# Designing a minibinder against a glutathione S-transferase

The target is glutathione S-transferase Mu 4-like isoform X1 from Liolophura japonica: MVKFGYWSIRGYAQPIRYLMKYAGQPFEEKLYHQKGPPDFDKSEWRNVKDKLNLDFPNLPYYLDEKEGVRLSQSKAILLYLARKHKLVATKEEDIQRQDVVFFESIDLHNSFFFLTYQPSFLEMREDYVAKDLPLKLKLFEDFLGDRKFFVGDKVNFADFNVYEAIYVHTVLAPDCLKDFPKLRAFMKRFEELKGVKEYIKSKEHLKEPICSRASYFSNGNDEEPEEKK

The starting design is a helical minibinder of 78 residues: SSFVEEVEEIIAEFKKNPFADKELVARLEELLKLLQEELARGSSDGFFEIMDLMRAIRVTIKLIRKRIKRKEEEAAAQ

The predicted pose of the binder on its target:
């Protein structure tokens, strides 16, 4: 049985979860829990991280004893699974589309996290949503064009990361896709993928939280503690 | 030891020792600077770990500074 470990959040793991569900690959998931302020304690993971024989101990991790695979790094795990399940492009022009949109989706996803972890998040939010986000989304809308998925008619591993990068922005700004009908259609097509559709309806599926408890956008944004005498 | 362990030690010291507050703030500010530099080097999955710890440091500095201010106000009222 494959073992997949991550925090009890979407974070960087969600594209991997979606890909494994789409591929019909069973896995046992270990969810680790972070505590709240003031230290946002992570000892549940810290206490075991060096006992898993990982070359670079971190979350997420992916362990398959049968195949002899022991990985960390979310993008390395996603790329390994993409090859395993034949979700990679093979023609040069398709590989170019795959690679550029994959890296652009990483940037889009990280722009959300960079914003929501800033102490100045509340001051920055309005301009980001009104000015920056529409410009970023338009580039993705135009790149998708009339295709069903970002590389072509079949889902590619990059689509999993694009979906999540856009999804987190729909939580930040629920109407952000109102002017992007092709992206809206893409989001629906992704959600209708076999395995993904069933997973989204399941109790296992995390709609939230997206971020750790240290985020200023957090679905459970914790109040900072007061000094005690 | 790790950055996390250093922050945990400082929090523990803050709770038990009311006389080191300015020193504790200075240590936390240096850690924050080091973490900002580490963030600039980039790491895909290390991003959350660094950002989480920076939040914890900022919260801790805020708490310690509130205690410093309260003690100064109490001393001025004497």
């Amino acid at each position: 049985m494959v073992k997949f470990g991550y925090w009890s959040i979407r974070g960087y793991a969600q594209p991997i979860r979606y890909l494994m569900k789409y591929a019909g690959q069973p896995f046992e998931e270990k969810l680790y829990h972070q505590k709240g302020p003031p230290d946002f304690d992570k000892s549940e993971w810290r206490n075991v991280k060096d006992k898993l024989n990982l070359d670079f101990p971190n979350l997420p991790y992916y362990l398959d004893e049968k195949e002899g695979v022991r990985l960390s790094q979310s993008k390395a795990i996603l790329l390994y699974l993409a090859r395993k399940h034949k979700l990679v492009a093979t023609k040069e022009e398709d590989i170019q589309r795959q690679d550029v949109v994959f890296f652009e989706s990483i940037d889009l996803h990280n722009s959300f996290f960079f914003l929501t972890y800033q102490p100045s998040f509340l001051e920055m939010r309005e301009d980001y949503v009104a000015k920056d986000l529409p410009l970023k989304l338009k580039l993705f809308e135009d790149f998708l064009g009339d295709r069903k998925f970002f590389v072509g008619d079949k889902v590619n591993f990059a689509d999993f990361n694009v979906y999540e990068a856009i999804y987190v922005h729909t939580v930040l700004a629920p109407d952000c896709l109102k002017d992007f009908p092709k992206l809206r259609a893409f989001m629906k097509r992704f959600e209708e993928l076999k395995g993904v559709k069933e997973y989204i309806k399941s109790k296992e599926h995390l709609k939230e939280p997206i971020c750790s408890r240290a985020s200023y956008f957090s679905n459970g944004n914790d109040e900072e503690p007061e000094e005690k005498k | 030891s790790s950055f996390v362990e250093e922050v945990e030690e400082i929090i523990a010291e803050f709770k038990k020792n009311p006389f080191a507050d300015k020193e504790l703030v200075a240590r936390l500010e240096e850690l924050l600077k080091l973490l900002q530099e580490e963030l600039a080097r980039g790491s895909s999955d290390g991003f959350f770990e660094i950002m989480d710890l920076m939040r914890a440091i900022r919260v801790t500095i805020k708490l310690i500074r509130k205690r410093i201010k309260r003690k100064e106000e109490e001393a001025a009222a004497q």

The site is mostly loops. On the target, Tyr12, Phe113, Phe114 and Tyr117 form an aromatic patch, while Asn58, Gln73 and Ser74 offer hydrogen bonds. The stretch from Pro38 to Lys49 carries both charges, and a loop from Ser212 to Tyr216 adds further surface. The binder starts with its third helix lying across this site.

None of these binders has been made or tested, so all structures and binding effects are predictions. Each step substitutes binder residues in the working design, the best one so far, and is judged against it.

Step 1. Problem: Does Glu49→Leu/Val59→Ala do anything to binding at all? Solution: Yes, it weakens predicted binding. In the third helix, Glu49 grazes target Lys42 and Asn58, and Val59 rests against target Pro38, Glu224 and Pro225. Alanine may be too small to keep that packing, but the variant cannot be placed reliably, and neither substitution can be singled out. Both are dropped.

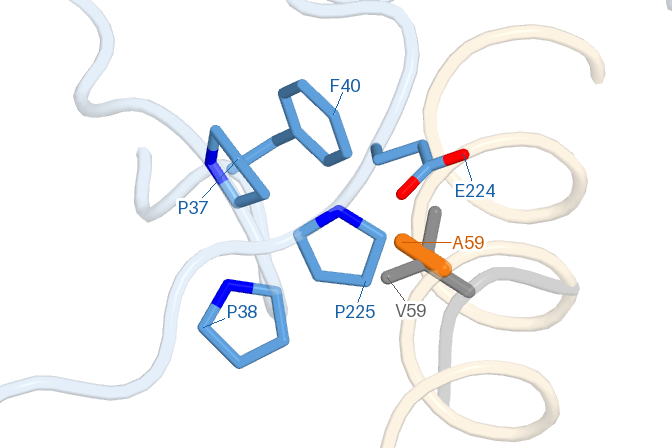
Val59→Ala near target Pro38, Glu224 and Pro225, with the old side chain gray, the new one orange and target residues blue. These views use one predicted model apiece and draw its polar contacts as dashes; the text goes by what most predictions agree on, which may be fewer bonds.

Step 2. Problem: What's the likely effect of Arg41→Gln? Solution: A large predicted gain in binding. Arg41, in the second helix, has no lasting partner, whereas glutamine hydrogen-bonds to target Lys49 and the backbone of target Pro57. A neutral amide plausibly suits this positively charged edge better. Binder Leu34, Glu38 and Ser43 also engage target Arg46, Lys49 and Asn58, respectively, while the first helix loses contacts. Gln41 joins the working design.

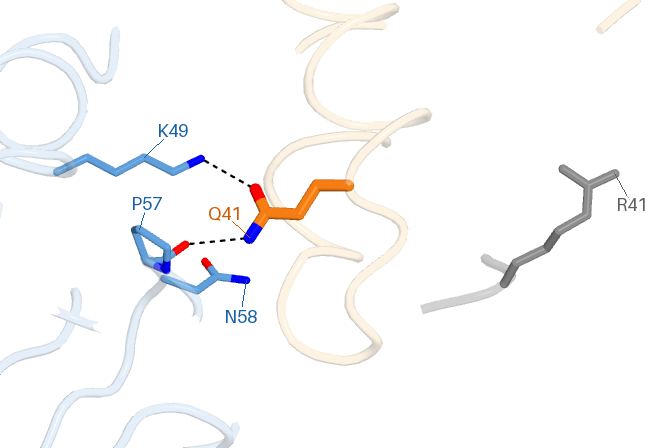
Arg41→Gln near target Lys49, Pro57 and Asn58, with the old binder laid onto the new pose.

Step 3. Problem: Could Leu34→Ile/Lys66→Arg give the binder a tighter hold? Solution: No, the modelled hold is far looser. Isoleucine loses the packing of Leu34 against target Arg46, and the binder's links to target Lys49 disappear. Arg66, late in the third helix, only brushes target Pro225 and Glu227, where lysine had no steady contact. Either substitution could be responsible, and neither is kept.

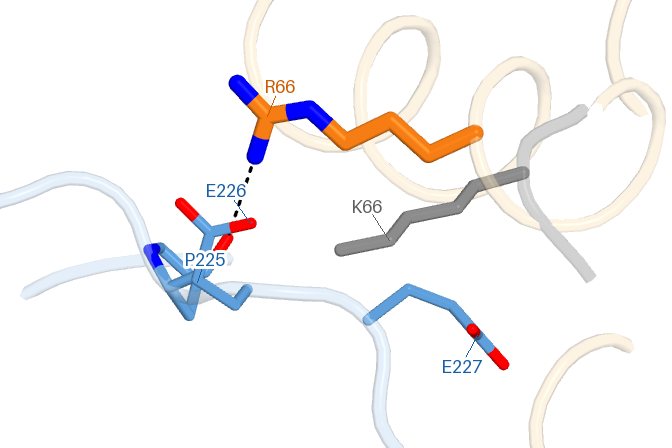
Lys66→Arg near target Pro225, Glu226 and Glu227.

Step 4. Problem: How does predicted affinity change with Asp52→Met/Arg55→Val? Solution: Predicted affinity falls sharply. Midway along the third helix, Asp52 forms a salt bridge with target Lys42 and hydrogen bonds with target Gln34 and Ser212. Arg55 lies against target Phe40 and Tyr216 and bonds to the target backbone at Ala214 and Ser215. Hydrophobic replacements cannot reproduce this network, which probably explains why no dependable pose emerges. The original pair stays.

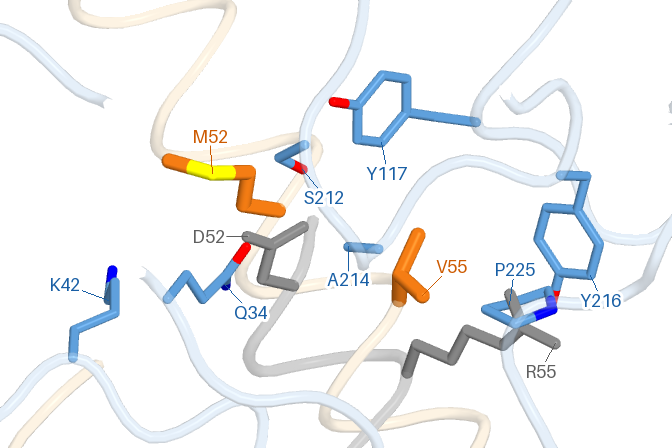
Asp52→Met/Arg55→Val near target Gln34, Lys42, Ser212, Ala214 and Tyr216.

Step 5. Problem: Does the Gly46→Met variant bind less well than the working design? Solution: Yes, it is predicted to bind far less well. Both residues merely skim target Asn58 from the start of the third helix, but with methionine the second helix loses contacts with target Arg46 and Lys49. The added bulk may disturb how the helices sit. Gly46 stays.

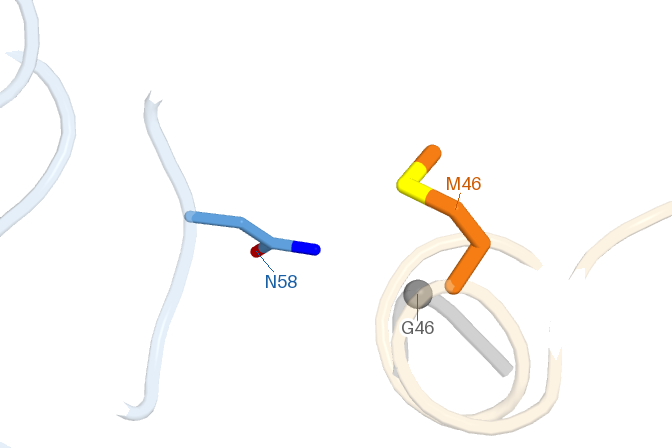
Gly46→Met beside target Asn58.

Step 6. Problem: Does Phe48→Met/Ala56→Gly do anything to binding? Solution: Yes, it strengthens predicted binding. Met48 keeps the ring's contacts with target Gly11, Tyr12, Phe113 and Tyr117, giving up Ile9. Ala56 pressed on target Asp39, whereas glycine only grazes that loop, and binder Leu31 and Leu63 now pack against it. Flexible methionine may fit the aromatic patch better, or glycine may let the loop approach. Both are carried forward.

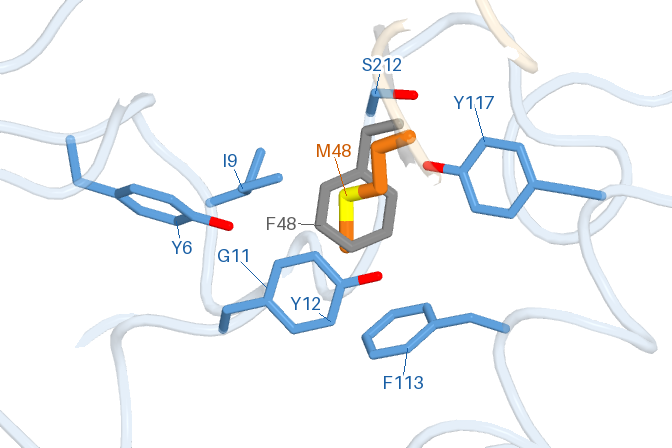
Phe48→Met among target Ile9, Gly11, Tyr12, Phe113 and Tyr117.

Step 7. Problem: What's the likely effect of Thr60→Leu? Solution: No real change in binding is expected. Thr60, in the third helix, lightly touches target Pro38 and Asp39. Leucine packs against that proline, but binder Leu63 stops doing so, suggesting that one contact simply replaces another. Thr60 stays.

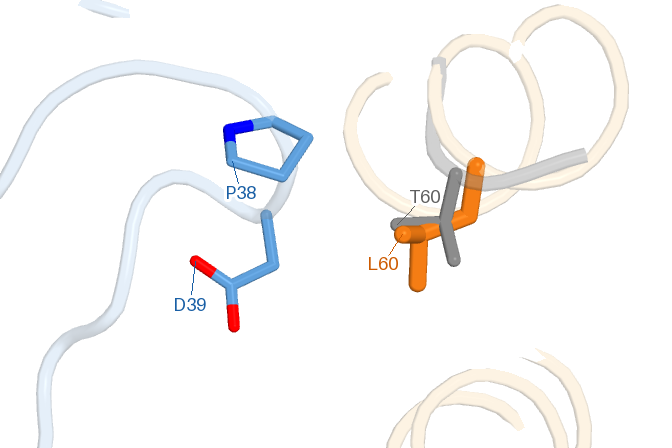
Thr60→Leu beside target Pro38 and Asp39.

Step 8. Problem: Could Gln41→Trp/Gly56→Lys tighten the hold? Solution: No, the predicted hold is looser. Tryptophan forfeits the hydrogen bond to target Pro57 and finds no steady replacement. Lys56 gains packing and a backbone hydrogen bond at target Asp39, while binder Arg27 loses its salt bridges to that loop. Losing the amide or crowding the loop could each be the cause. Both are dropped.

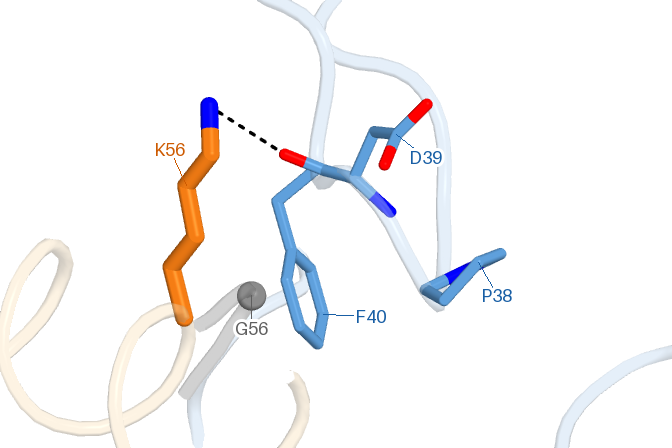
Gly56→Lys beside target Pro38, Asp39 and Phe40.

Step 9. Problem: What happens to predicted affinity with Phe47→Trp/Leu63→Phe? Solution: Predicted affinity drops steeply. Phe47 nestles against target Phe113, Phe114 and Tyr117, while Leu63, farther along the third helix, meets target Pro38 and Glu227. The larger rings may not fit, although the variant gives no trustworthy pose to check. The working design is unchanged.

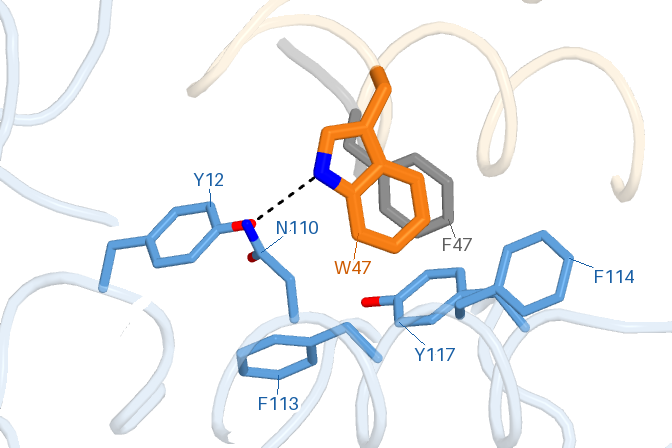
Phe47→Trp near target Phe113, Phe114 and Tyr117.

Step 10. Problem: Does the variant with only Lys66→Arg bind less well than the working design? Solution: Yes, computed binding is far weaker. Neither side chain holds a steady target contact, and the charge is the same. Contacts rearrange elsewhere, with binder Glu8 pairing with target Arg46, but nothing local explains the loss. Lys66 stays.

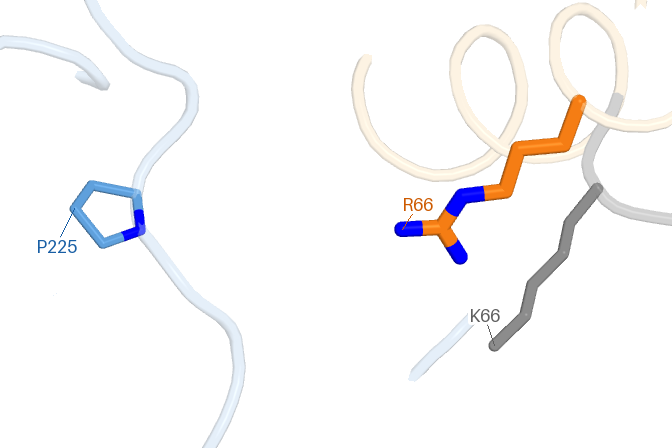
Lys66→Arg near target Pro225.

Step 11. Problem: Does Leu34→Ile alone do anything to binding? Solution: Yes, it greatly weakens predicted binding. As in step 3, the packing against target Arg46 vanishes, and here the binder shifts on the target. Isoleucine branches closer to the backbone than leucine, so shape appears to matter beyond hydrophobicity. Leu34 stays.

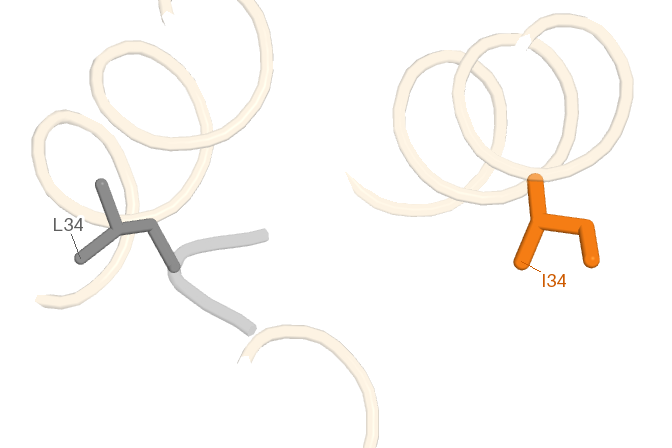
Leu34→Ile, with the old binder laid onto the new pose and no target residue near enough to draw.

Step 12. Problem: What's the likely effect of Arg27→Met? Solution: Predicted binding is about the same. Arg27, in the second helix, forms salt bridges with target Asp39 and Asp41 but sits near the like charge of target Arg46. Methionine instead packs against target Pro38 and Asp39. New packing and relief from repulsion may offset the lost bridges. The working design is unchanged.

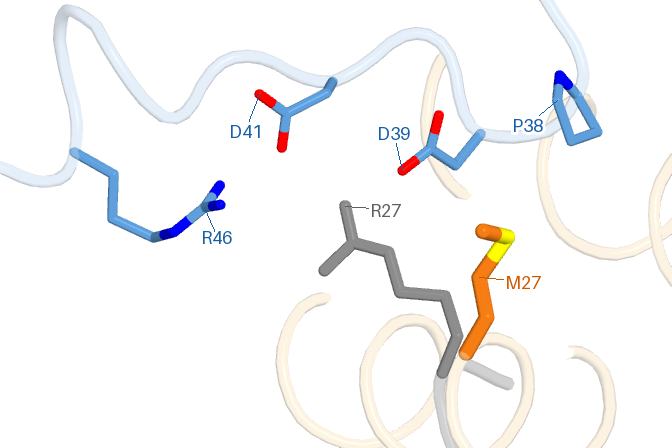
Arg27→Met near target Pro38, Asp39, Asp41 and Arg46.

Step 13. Problem: Could Arg27→Met/Glu49→Asp give a tighter hold? Solution: Yes, the modelled hold is tighter. Met27 again trades salt bridges for packing. Asp49 keeps glutamate's salt bridge to target Lys42 without packing against it. Since Met27 alone is neutral, the gain appears to come from Asp49, at least alongside methionine, perhaps because a shorter side chain loses less freedom on pairing. Both are carried forward.

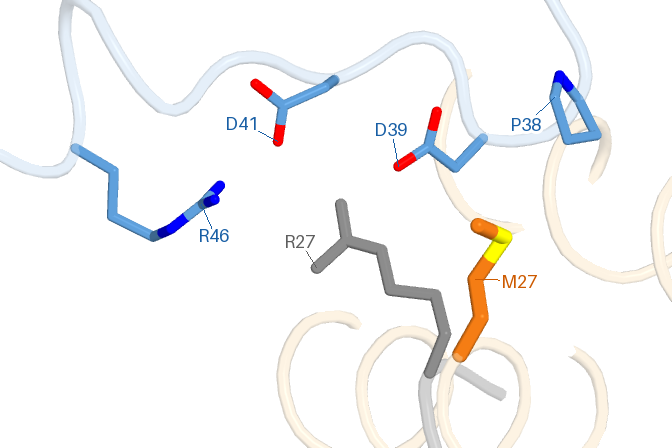
Arg27→Met in the double variant, near target Pro38, Asp39, Asp41 and Arg46.

Step 14. Problem: How does predicted affinity respond to Met51→Gln? Solution: Predicted affinity holds steady. Both side chains lean on target Tyr117 from the third helix, suggesting that similar length suffices despite the added polarity. Met51 stays.

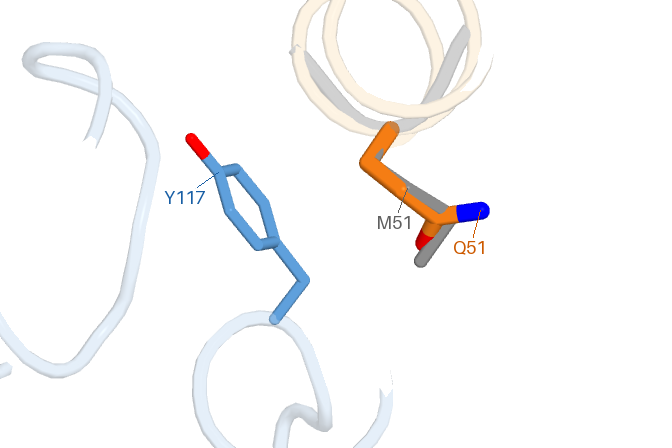
Met51→Gln beside target Tyr117.

Step 15. Problem: Does the Lys71→Arg variant bind less well than the working design? Solution: No, it is expected to bind about as well. Neither residue engages the target from the far end of the third helix. A new salt bridge between binder Arg67 and target Glu227 brings no evident benefit. Lys71 stays.

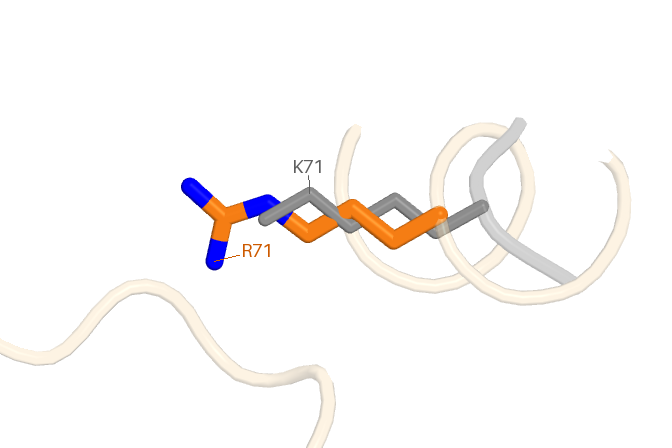
Lys71→Arg, with no target residue near enough to draw.

The best design carries Arg27→Met/Arg41→Gln/Phe48→Met/Glu49→Asp/Ala56→Gly. Its interface is modelled with confidence, and its predicted binding is far better than at the start.

Final sequence: SSFVEEVEEIIAEFKKNPFADKELVAMLEELLKLLQEELAQGSSDGFMDIMDLMRGIRVTIKLIRKRIKRKEEEAAAQ

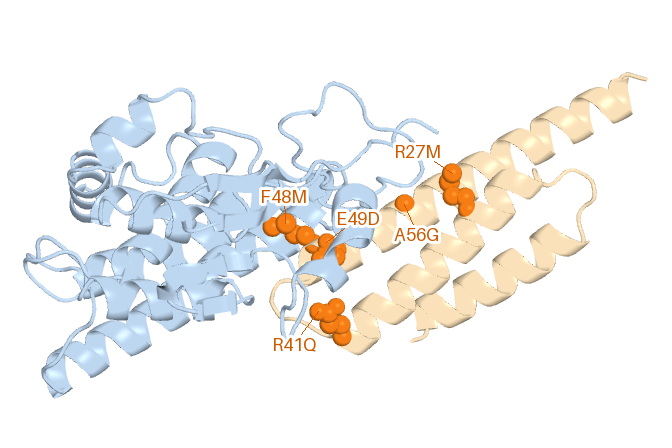
The final complex, with the target pale blue, the binder pale orange and the substituted side chains as orange spheres.

So what does this target want from a binder? The predictions favor hydrophobic Phe47 and Met48 against its aromatic patch, short acids at 49 and 52 facing target Lys42, and Arg55 bonding to the target backbone around Ala214. Binder Ser43, Ser44 and Asp45 supply hydrogen bonds, though no step varies them. On the second helix, the favored residues are leucine at 34 against target Arg46 and glutamine at 41 reaching target Pro57. Binder Met27, Leu31 and Val59 cover the target's Pro38–Asp39 loop, with little Gly56 alongside.

Binder positions 27, 51, 60 and 71 tolerate the alternatives tried. The predictions argue against methionine at 46 and against the conservative-looking Ile34 and Arg66. On the evidence of paired substitutions only, they also disfavor making 52 and 55 hydrophobic, enlarging 47 and 63 or 41 and 56, and removing the acid at 49 while shrinking 59.